User: The target is a FeoC-like transcriptional regulator from Clostridium.

Target sequence: MLKKVLLFIKENGIFSDKGISEGLNLSLDLVKELKAQLIRMGYLEKDIEEKCKCSCAGCSKGCSGSIKNFTTWKITNKGLSLIK

Starting nanobody, numbered sequentially: QVQLVESGGGLVQAGGSLRLSCAASGYTSSIVAMGWFRQAPGKEREGVAAMSWKSDFILYADSVKGRFTISRDKGKNTVYLQMDSLKPEDTATYYCAANSFSGSYVFSMQWGQGTQVTVSS

Modelled complex:
Amino acid sequence: MLKKVLLFIKENGIFSDKGISEGLNLSLDLVKELKAQLIRMGYLEKDIEEKCKCSCAGCSKGCSGSIKNFTTWKITNKGLSLIK
Amino acid sequence: QVQLVESGGGLVQAGGSLRLSCAASGYTSSIVAMGWFRQAPGKEREGVAAMSWKSDFILYADSVKGRFTISRDKGKNTVYLQMDSLKPEDTATYYCAANSFSGSYVFSMQWGQGTQVTVSS
Repeated sequence: MLKKVLLFIKENGIFSDKGISEGLNLSLDLVKELKAQLIRMGYLEKDIEEKCKCSCAGCSKGCSGSIKNFTTWKITNKGLSLIK
Repeated sequence: QVQLVESGGGLVQAGGSLRLSCAASGYTSSIVAMGWFRQAPGKEREGVAAMSWKSDFILYADSVKGRFTISRDKGKNTVYLQMDSLKPEDTATYYCAANSFSGSYVFSMQWGQGTQVTVSS
């Protein structure tokens, strides 16, 4: 199951829980757990660029809701071996 | 990097239609998926529609299924969102997004500046 999820991400470039759920016909809860396992086992890494820090008053709207210009994901060498 | 420019937003009466366009430029050969998000004031940004660039996979938010259609022109690196049967709750800033591959299977999501869609009742 982990292999199918990782392969779906690689082939479609879609990382959303909903996208994987619909593409593989899996529940949203299962997709969330499978993605967490992929990260925990070192098959997938997530890196978030341009994170808004709303520290002084919680989430200040001065950071604006469109603070992320991109989110970076990496399929690790271990992950690539899984889907060869 | 990929740069994204949205167009086609505007004011429309409920029940009406709009067609959004998003043209990608820059390092476009690396694009693996494109799609649309939207954000109303005071709400979180939500996914509206997305499509894989390499397969036939298309994804819609439940709130827009049957009313919105995503399509593409690969030759122009452009994605479209046809919005029919518009409702006041569709009022938002609509953002184009692209996922790009950059060697070693690193994927980056890029966002446009947004185009305003306002649906009056």

Advisor: All structures and binding effects here are computed, not measured.

User: What about serine in place of the nanobody's Phe57, tyrosine in place of Phe107 and proline in place of Met109?

Advisor: Phe57 in CDR2 covers target Phe8, Ile14, Gly19, Glu22 and Gly23. In CDR3, Phe107 pairs backbones with target Trp73, and Met109 with target Phe70 and Thr71. The mutations are predicted to impair binding. No reliable pose emerges, though proline may interrupt the pairing because it lacks a backbone NH.

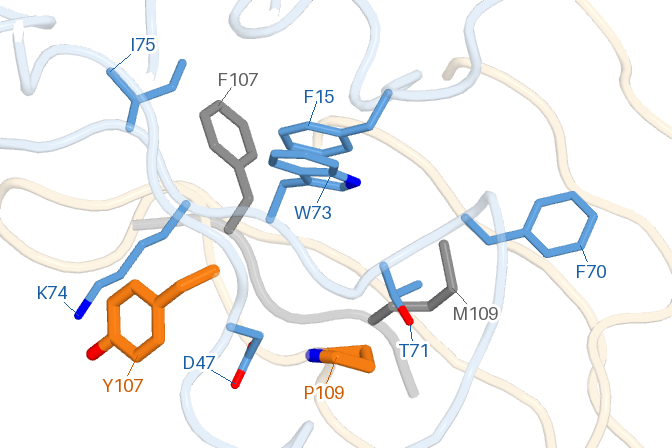
Tyrosine at 107 and proline at 109 (orange, old side chains gray) with target Phe15, Thr71 and Trp73 (blue). Only one of the repeated predictions is pictured each time, with dashes for its possible hydrogen bonds; only those that persist from model to model count as bonds in the text.

User: And arginine in place of Phe57, tryptophan in place of Val106 and alanine in place of Ser108?

Advisor: Phe57 covers the target's Phe8 patch, Val106 touches target Lys74, and Ser108 target Phe70. This is predicted to impair binding. The pose is uncertain, but arginine may suit that partly nonpolar patch poorly.

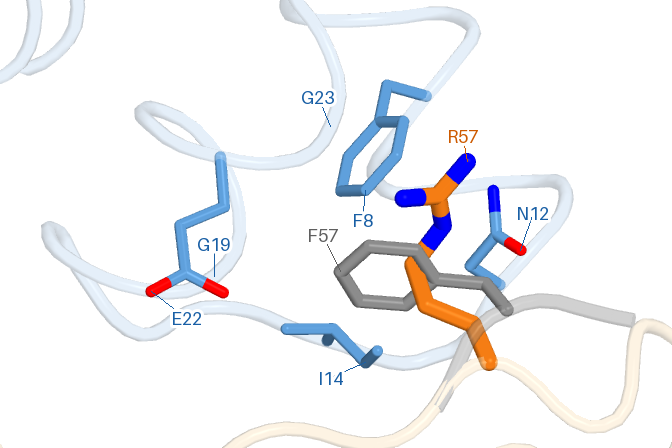
Arginine at 57 with target Phe8, Ile14 and Glu22.

User: Isoleucine in place of Ser52, phenylalanine in place of Asn99, glutamate in place of Val106 and tyrosine in place of Gln110?

Advisor: Ser52 and Asn99 hydrogen-bond to target Asn12 and Gly13 respectively, Val106 meets target Lys74, and Gln110 grazes target Asn69 and Phe70. Impaired binding is predicted. Without a dependable pose, lost hydrogen bonds are only a possible cause.

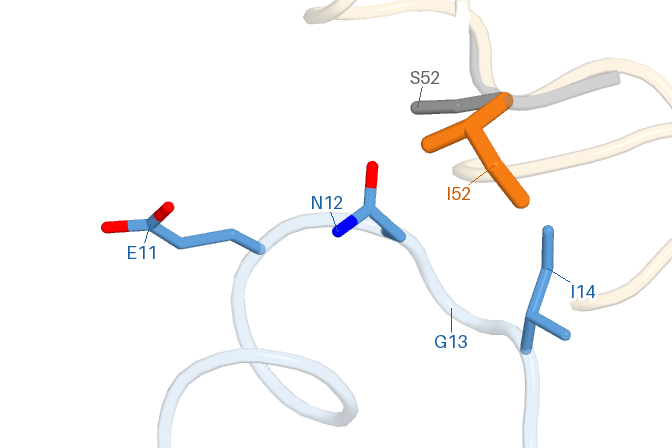
Isoleucine at 52, overlaid on the earlier pose, with target Asn12 and Gly13.

User: How about asparagine in place of Ser52, histidine in place of Leu59, valine in place of Phe107 and tryptophan in place of Met109?

Advisor: Their respective target partners include Asn12, Gly19, Phe15 and Thr71. The set is predicted to impair binding, and the model is too uncertain to say why.

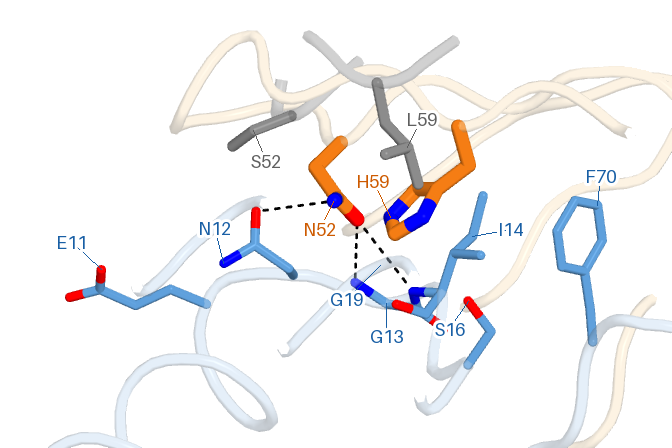
Histidine at 59 and asparagine at 52 with target Asn12, Ile14 and Gly19.

User: Threonine in place of Phe107, tyrosine in place of Met109 and valine in place of Gln110?

Advisor: Phe107 and Met109 pair with the target's strand, which Gln110 only brushes. Predicted binding is about unchanged, so the start remains the running best. The pose shifts: Thr107 touches target Phe15 and Tyr109 target Thr72, but both lose their backbone pairing. New packing may offset that loss.

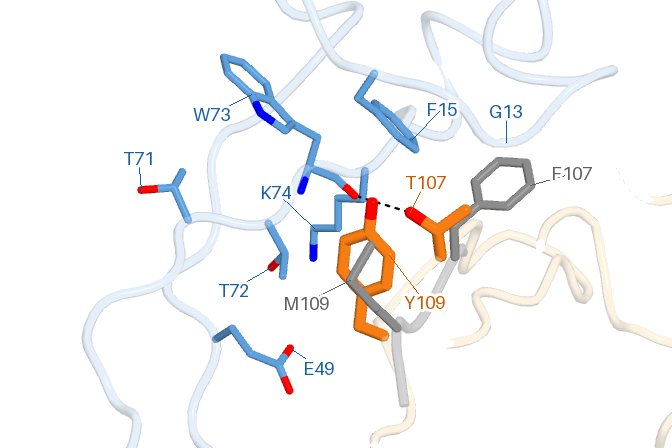
Threonine at 107 and tyrosine at 109 with target Phe15 and Thr72.

User: What of tyrosine in place of both Ser52 and Ser108, tryptophan in place of Val106 and glutamine in place of Met109?

Advisor: Ser52 bonds to target Asn12, while the others line the target's strand. This round is predicted to impair binding. No clear pose results; the bulky rings may crowd the interface.

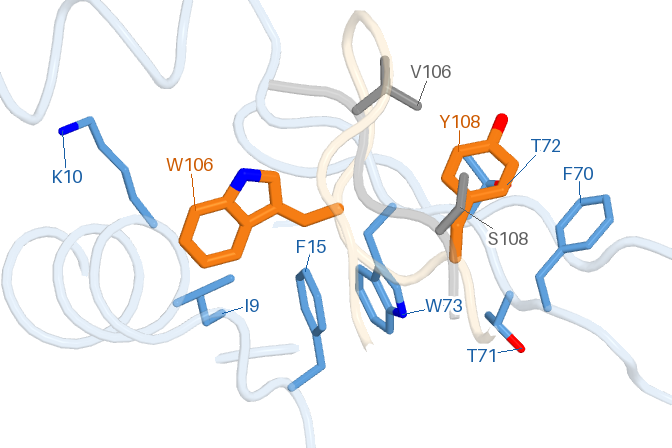
Tryptophan at 106 and tyrosine at 108, overlaid on the earlier pose, with target Phe70 and Trp73.

User: Aspartate in place of Ser52, arginine in place of Leu59, lysine in place of Asn99 and phenylalanine in place of Tyr105?

Advisor: In order, these contact target Asn12, Lys18, Gly13 and Ile75. The prediction is impaired binding. Placement is unreliable, so repulsion between Arg59 and target Lys18 is just a guess.

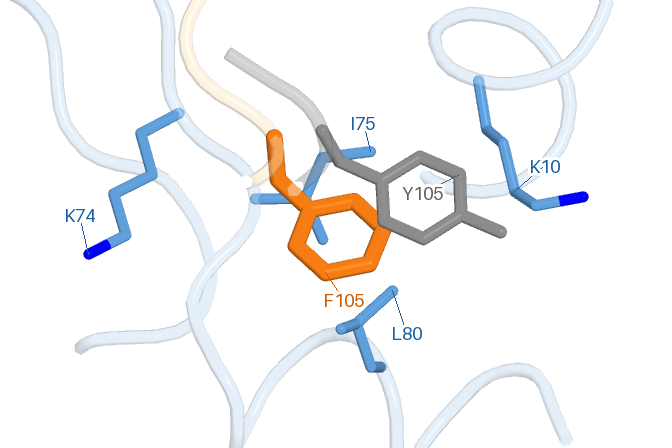
Phenylalanine at 105, overlaid on the earlier pose, with target Ile75 and Leu80.

User: And lysine in place of Leu59, glycine in place of Tyr105 and tryptophan in place of Phe107?

Advisor: Leu59 rests against target Lys18, Gly19 and Glu22, and both aromatics touch target Ile75. Together the mutations are predicted to impair binding, with no trustworthy contacts to explain it.

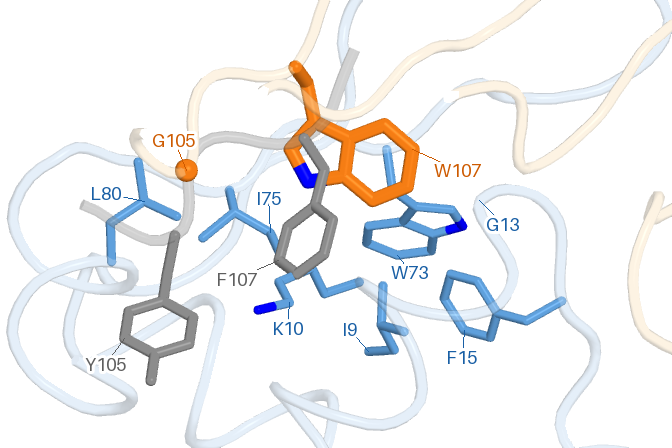
Tryptophan at 107 and glycine at 105 with target Phe15, Ile75 and Leu80.

User: Glycine in place of both Ser52 and Ser55, methionine in place of Trp53 and histidine in place of Tyr105?

Advisor: Both serines hydrogen-bond to target Asn12, Trp53 has no stable contact, and Tyr105 lies against target Ile75 and Leu80. This is predicted to impair binding. The pose is unresolved, but glycines remove the bonding hydroxyls and may loosen CDR2.

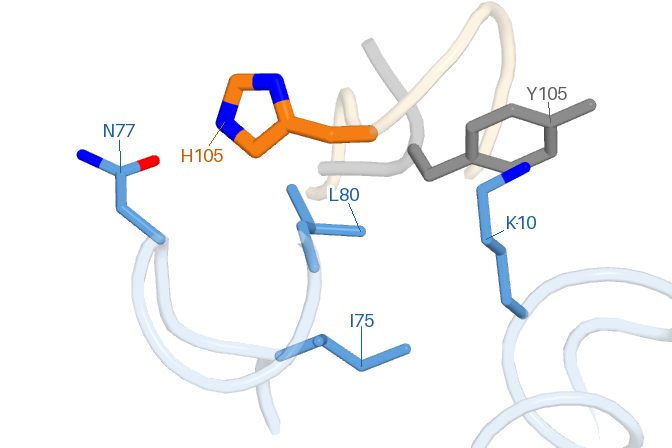
Histidine at 105 with target Ile75 and Leu80.

User: What about threonine in place of Ser55, phenylalanine in place of Leu59 and arginine in place of both Val106 and Ser108?

Advisor: Their respective target partners include Asn12, Gly19, Lys74 and Phe70. The combination is predicted to improve binding and becomes the running best. Thr55 keeps the hydrogen bond, and Phe59 reaches target Ile14 and Ser16. Both arginines form salt bridges to target Glu49, and Arg106 also to target Asp47. Broader packing and complementary charge could each contribute.

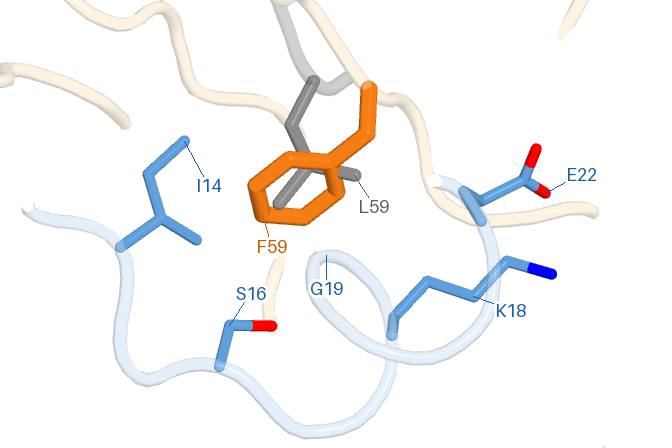
Phenylalanine at 59 with target Ile14, Ser16, Lys18 and Gly19.

User: On that design, arginine in place of Lys54, glycine in place of Tyr105 and tyrosine in place of Phe107?

Advisor: Lys54 skims target Lys10 and Glu11, Tyr105 touches target Lys74 and Leu80, and Phe107 target Ile9, Phe15 and Trp73. Binding is predicted to improve, so all three carry forward. Arg54 hydrogen-bonds to the backbone of target Lys10, possibly anchoring CDR2. Tyr107 meets target Phe15 and Ile75, while Gly105 keeps a backbone bond to target Ile75, which needs no side chain.

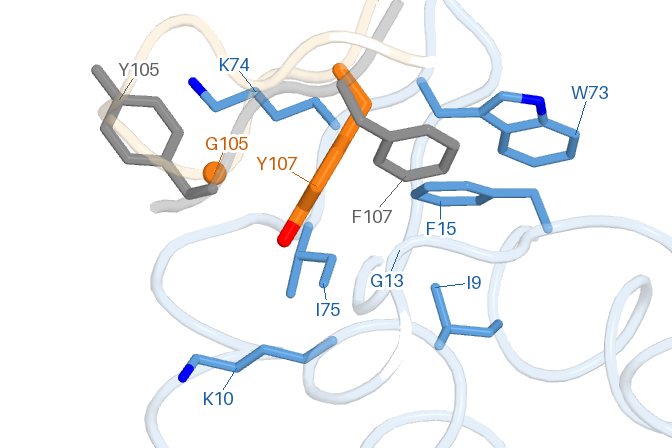
Tyrosine at 107 and glycine at 105 with target Phe15, Trp73 and Ile75.

User: Phenylalanine in place of Ser52, methionine in place of Phe57, tyrosine in place of Phe59 and tryptophan in place of Arg106?

Advisor: Ser52 bonds to target Asn12's backbone, both phenylalanines cover the target helix around Gly19, and Arg106 touches target Lys74, its salt bridges no longer evident. This is predicted to impair binding severely. No credible pose remains; perhaps a ring cannot fit at 52.

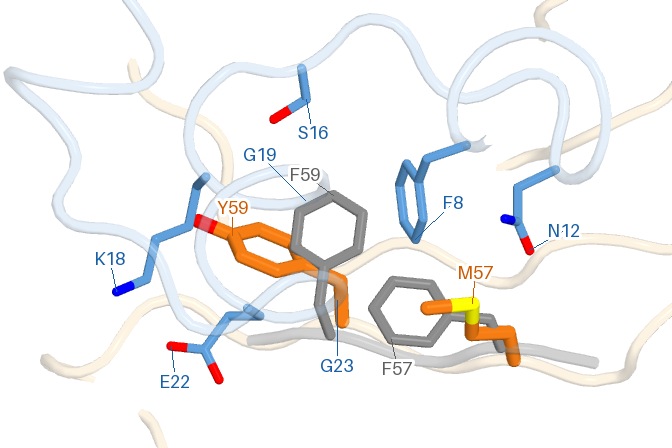
Methionine at 57 and tyrosine at 59, overlaid on the earlier pose, with target Phe8, Gly19 and Glu22.

User: And glycine in place of Val32, proline in place of Ser52, leucine in place of Phe59 and phenylalanine in place of Tyr107?

Advisor: In order, they touch target Gly13, Asn12, Ile14 and Phe15. Greatly impaired binding is predicted. The nanobody shifts, Pro52 and Arg54 lack the earlier hydrogen bonds, and Leu59 misses target Ile14, Ser16 and Glu22. A weakened CDR2 grip is a plausible cause.

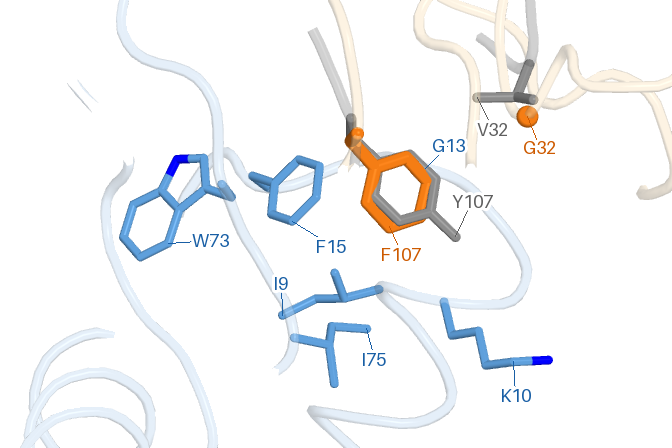
Phenylalanine at 107 and glycine at 32 with target Lys10, Gly13 and Phe15.

User: Leucine in place of both Val32 and Tyr107, and isoleucine in place of Arg108?

Advisor: Val32 meets target Gly13, Tyr107 target Phe15 and Ile75, and Arg108 target Phe70 and Thr72. These mutations are predicted to impair binding. Leu32 keeps its contact, but Leu107 holds only target Trp73 and Ile108 hardly reaches the strand, suggesting poorer CDR3 packing.

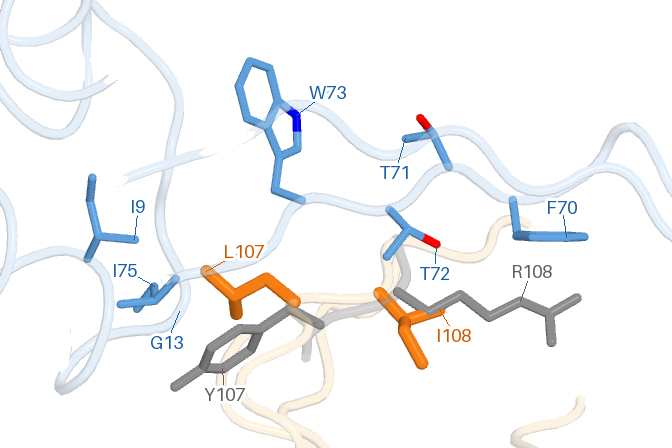
Leucine at 107 and isoleucine at 108 with target Phe70, Thr72 and Trp73.

User: How about lysine in place of Arg54, arginine in place of Gly105 and threonine in place of Arg106?

Advisor: Arg54 and Gly105 bond to the target backbone at Lys10 and Ile75, and Arg106 lies along target Lys74. The round is predicted to impair binding. Lys54 keeps its bond, and Arg105 adds contacts, including target Asn77 and Leu80. Its charge near target Lys74, or Thr106's scant packing, may outweigh those gains.

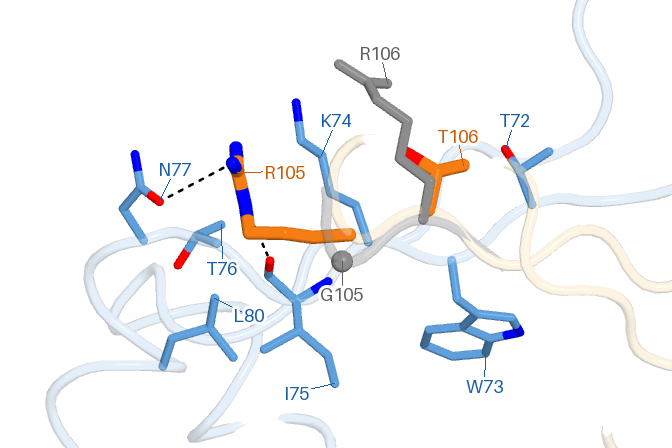
Arginine at 105 and threonine at 106 with target Lys74, Ile75 and Asn77.

User: Glycine in place of Asp56, glutamate in place of Ser104 and isoleucine in place of Met109?

Advisor: Asp56 has no lasting contact, Ser104 grazes target Lys74 and Ile75, and Met109 pairs backbones with target Thr71. This is predicted to improve binding and becomes the running best. Ile109 keeps the pairing and nestles against target Phe15 and Thr71, while Gly56 and Glu104 add no contacts. Isoleucine's branched shape suits strands and may help, though its effect is not isolated.

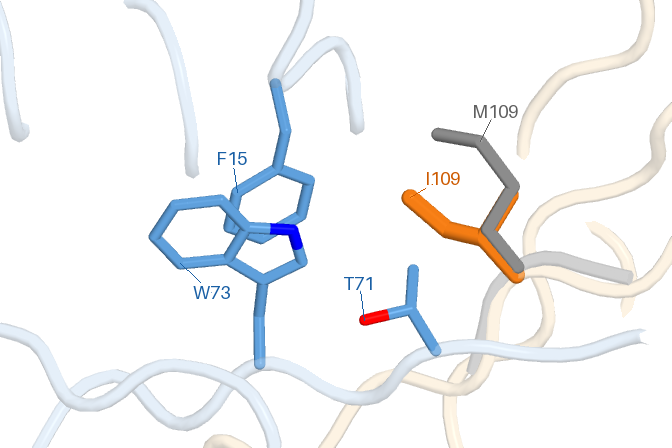
Isoleucine at 109 with target Phe15, Thr71 and Trp73.

User: Which design is best overall?

Advisor: The one combining rounds ten, eleven and sixteen, which has a confidently modelled interface and is predicted to bind far better than the start: QVQLVESGGGLVQAGGSLRLSCAASGYTSSIVAMGWFRQAPGKEREGVAAMSWRTGFIFYADSVKGRFTISRDKGKNTVYLQMDSLKPEDTATYYCAANSFSGEGRYRIQWGQGTQVTVSS

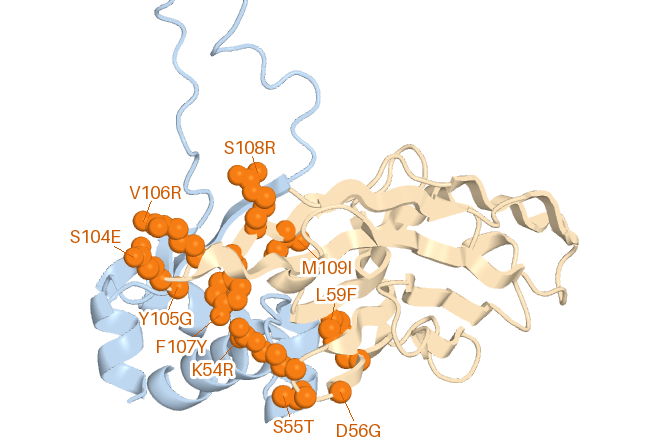
The whole complex, with the target pale blue, the nanobody pale orange and its mutated side chains as orange spheres.

User: What does this target want from a binder?

Advisor: The predictions favor a CDR3 that runs along the target's strand, with nanobody positions 105, 107, 109 and 111 pairing backbones with target Ile75, Trp73, Thr71 and Asn69. Glycine suffices at 105. Tyrosine at 107 and isoleucine at 109 cover target Phe15, and long arginines at 106 and 108 lie against the strand.

In CDR2, they favor small hydroxyl residues at 52 and 55 for target Asn12, a long hydrogen-bond donor at 54, and phenylalanines at 57 and 59 over the target helix, whose glycines leave room for rings. Framework Asp62 and Lys65 complement target Lys18 and Glu22.

They disfavor replacing nanobody Ser52 or Phe57, or putting tryptophan at 106, since every such variant fares worse. Mutations always come in groups here, so each single-position preference remains an inference.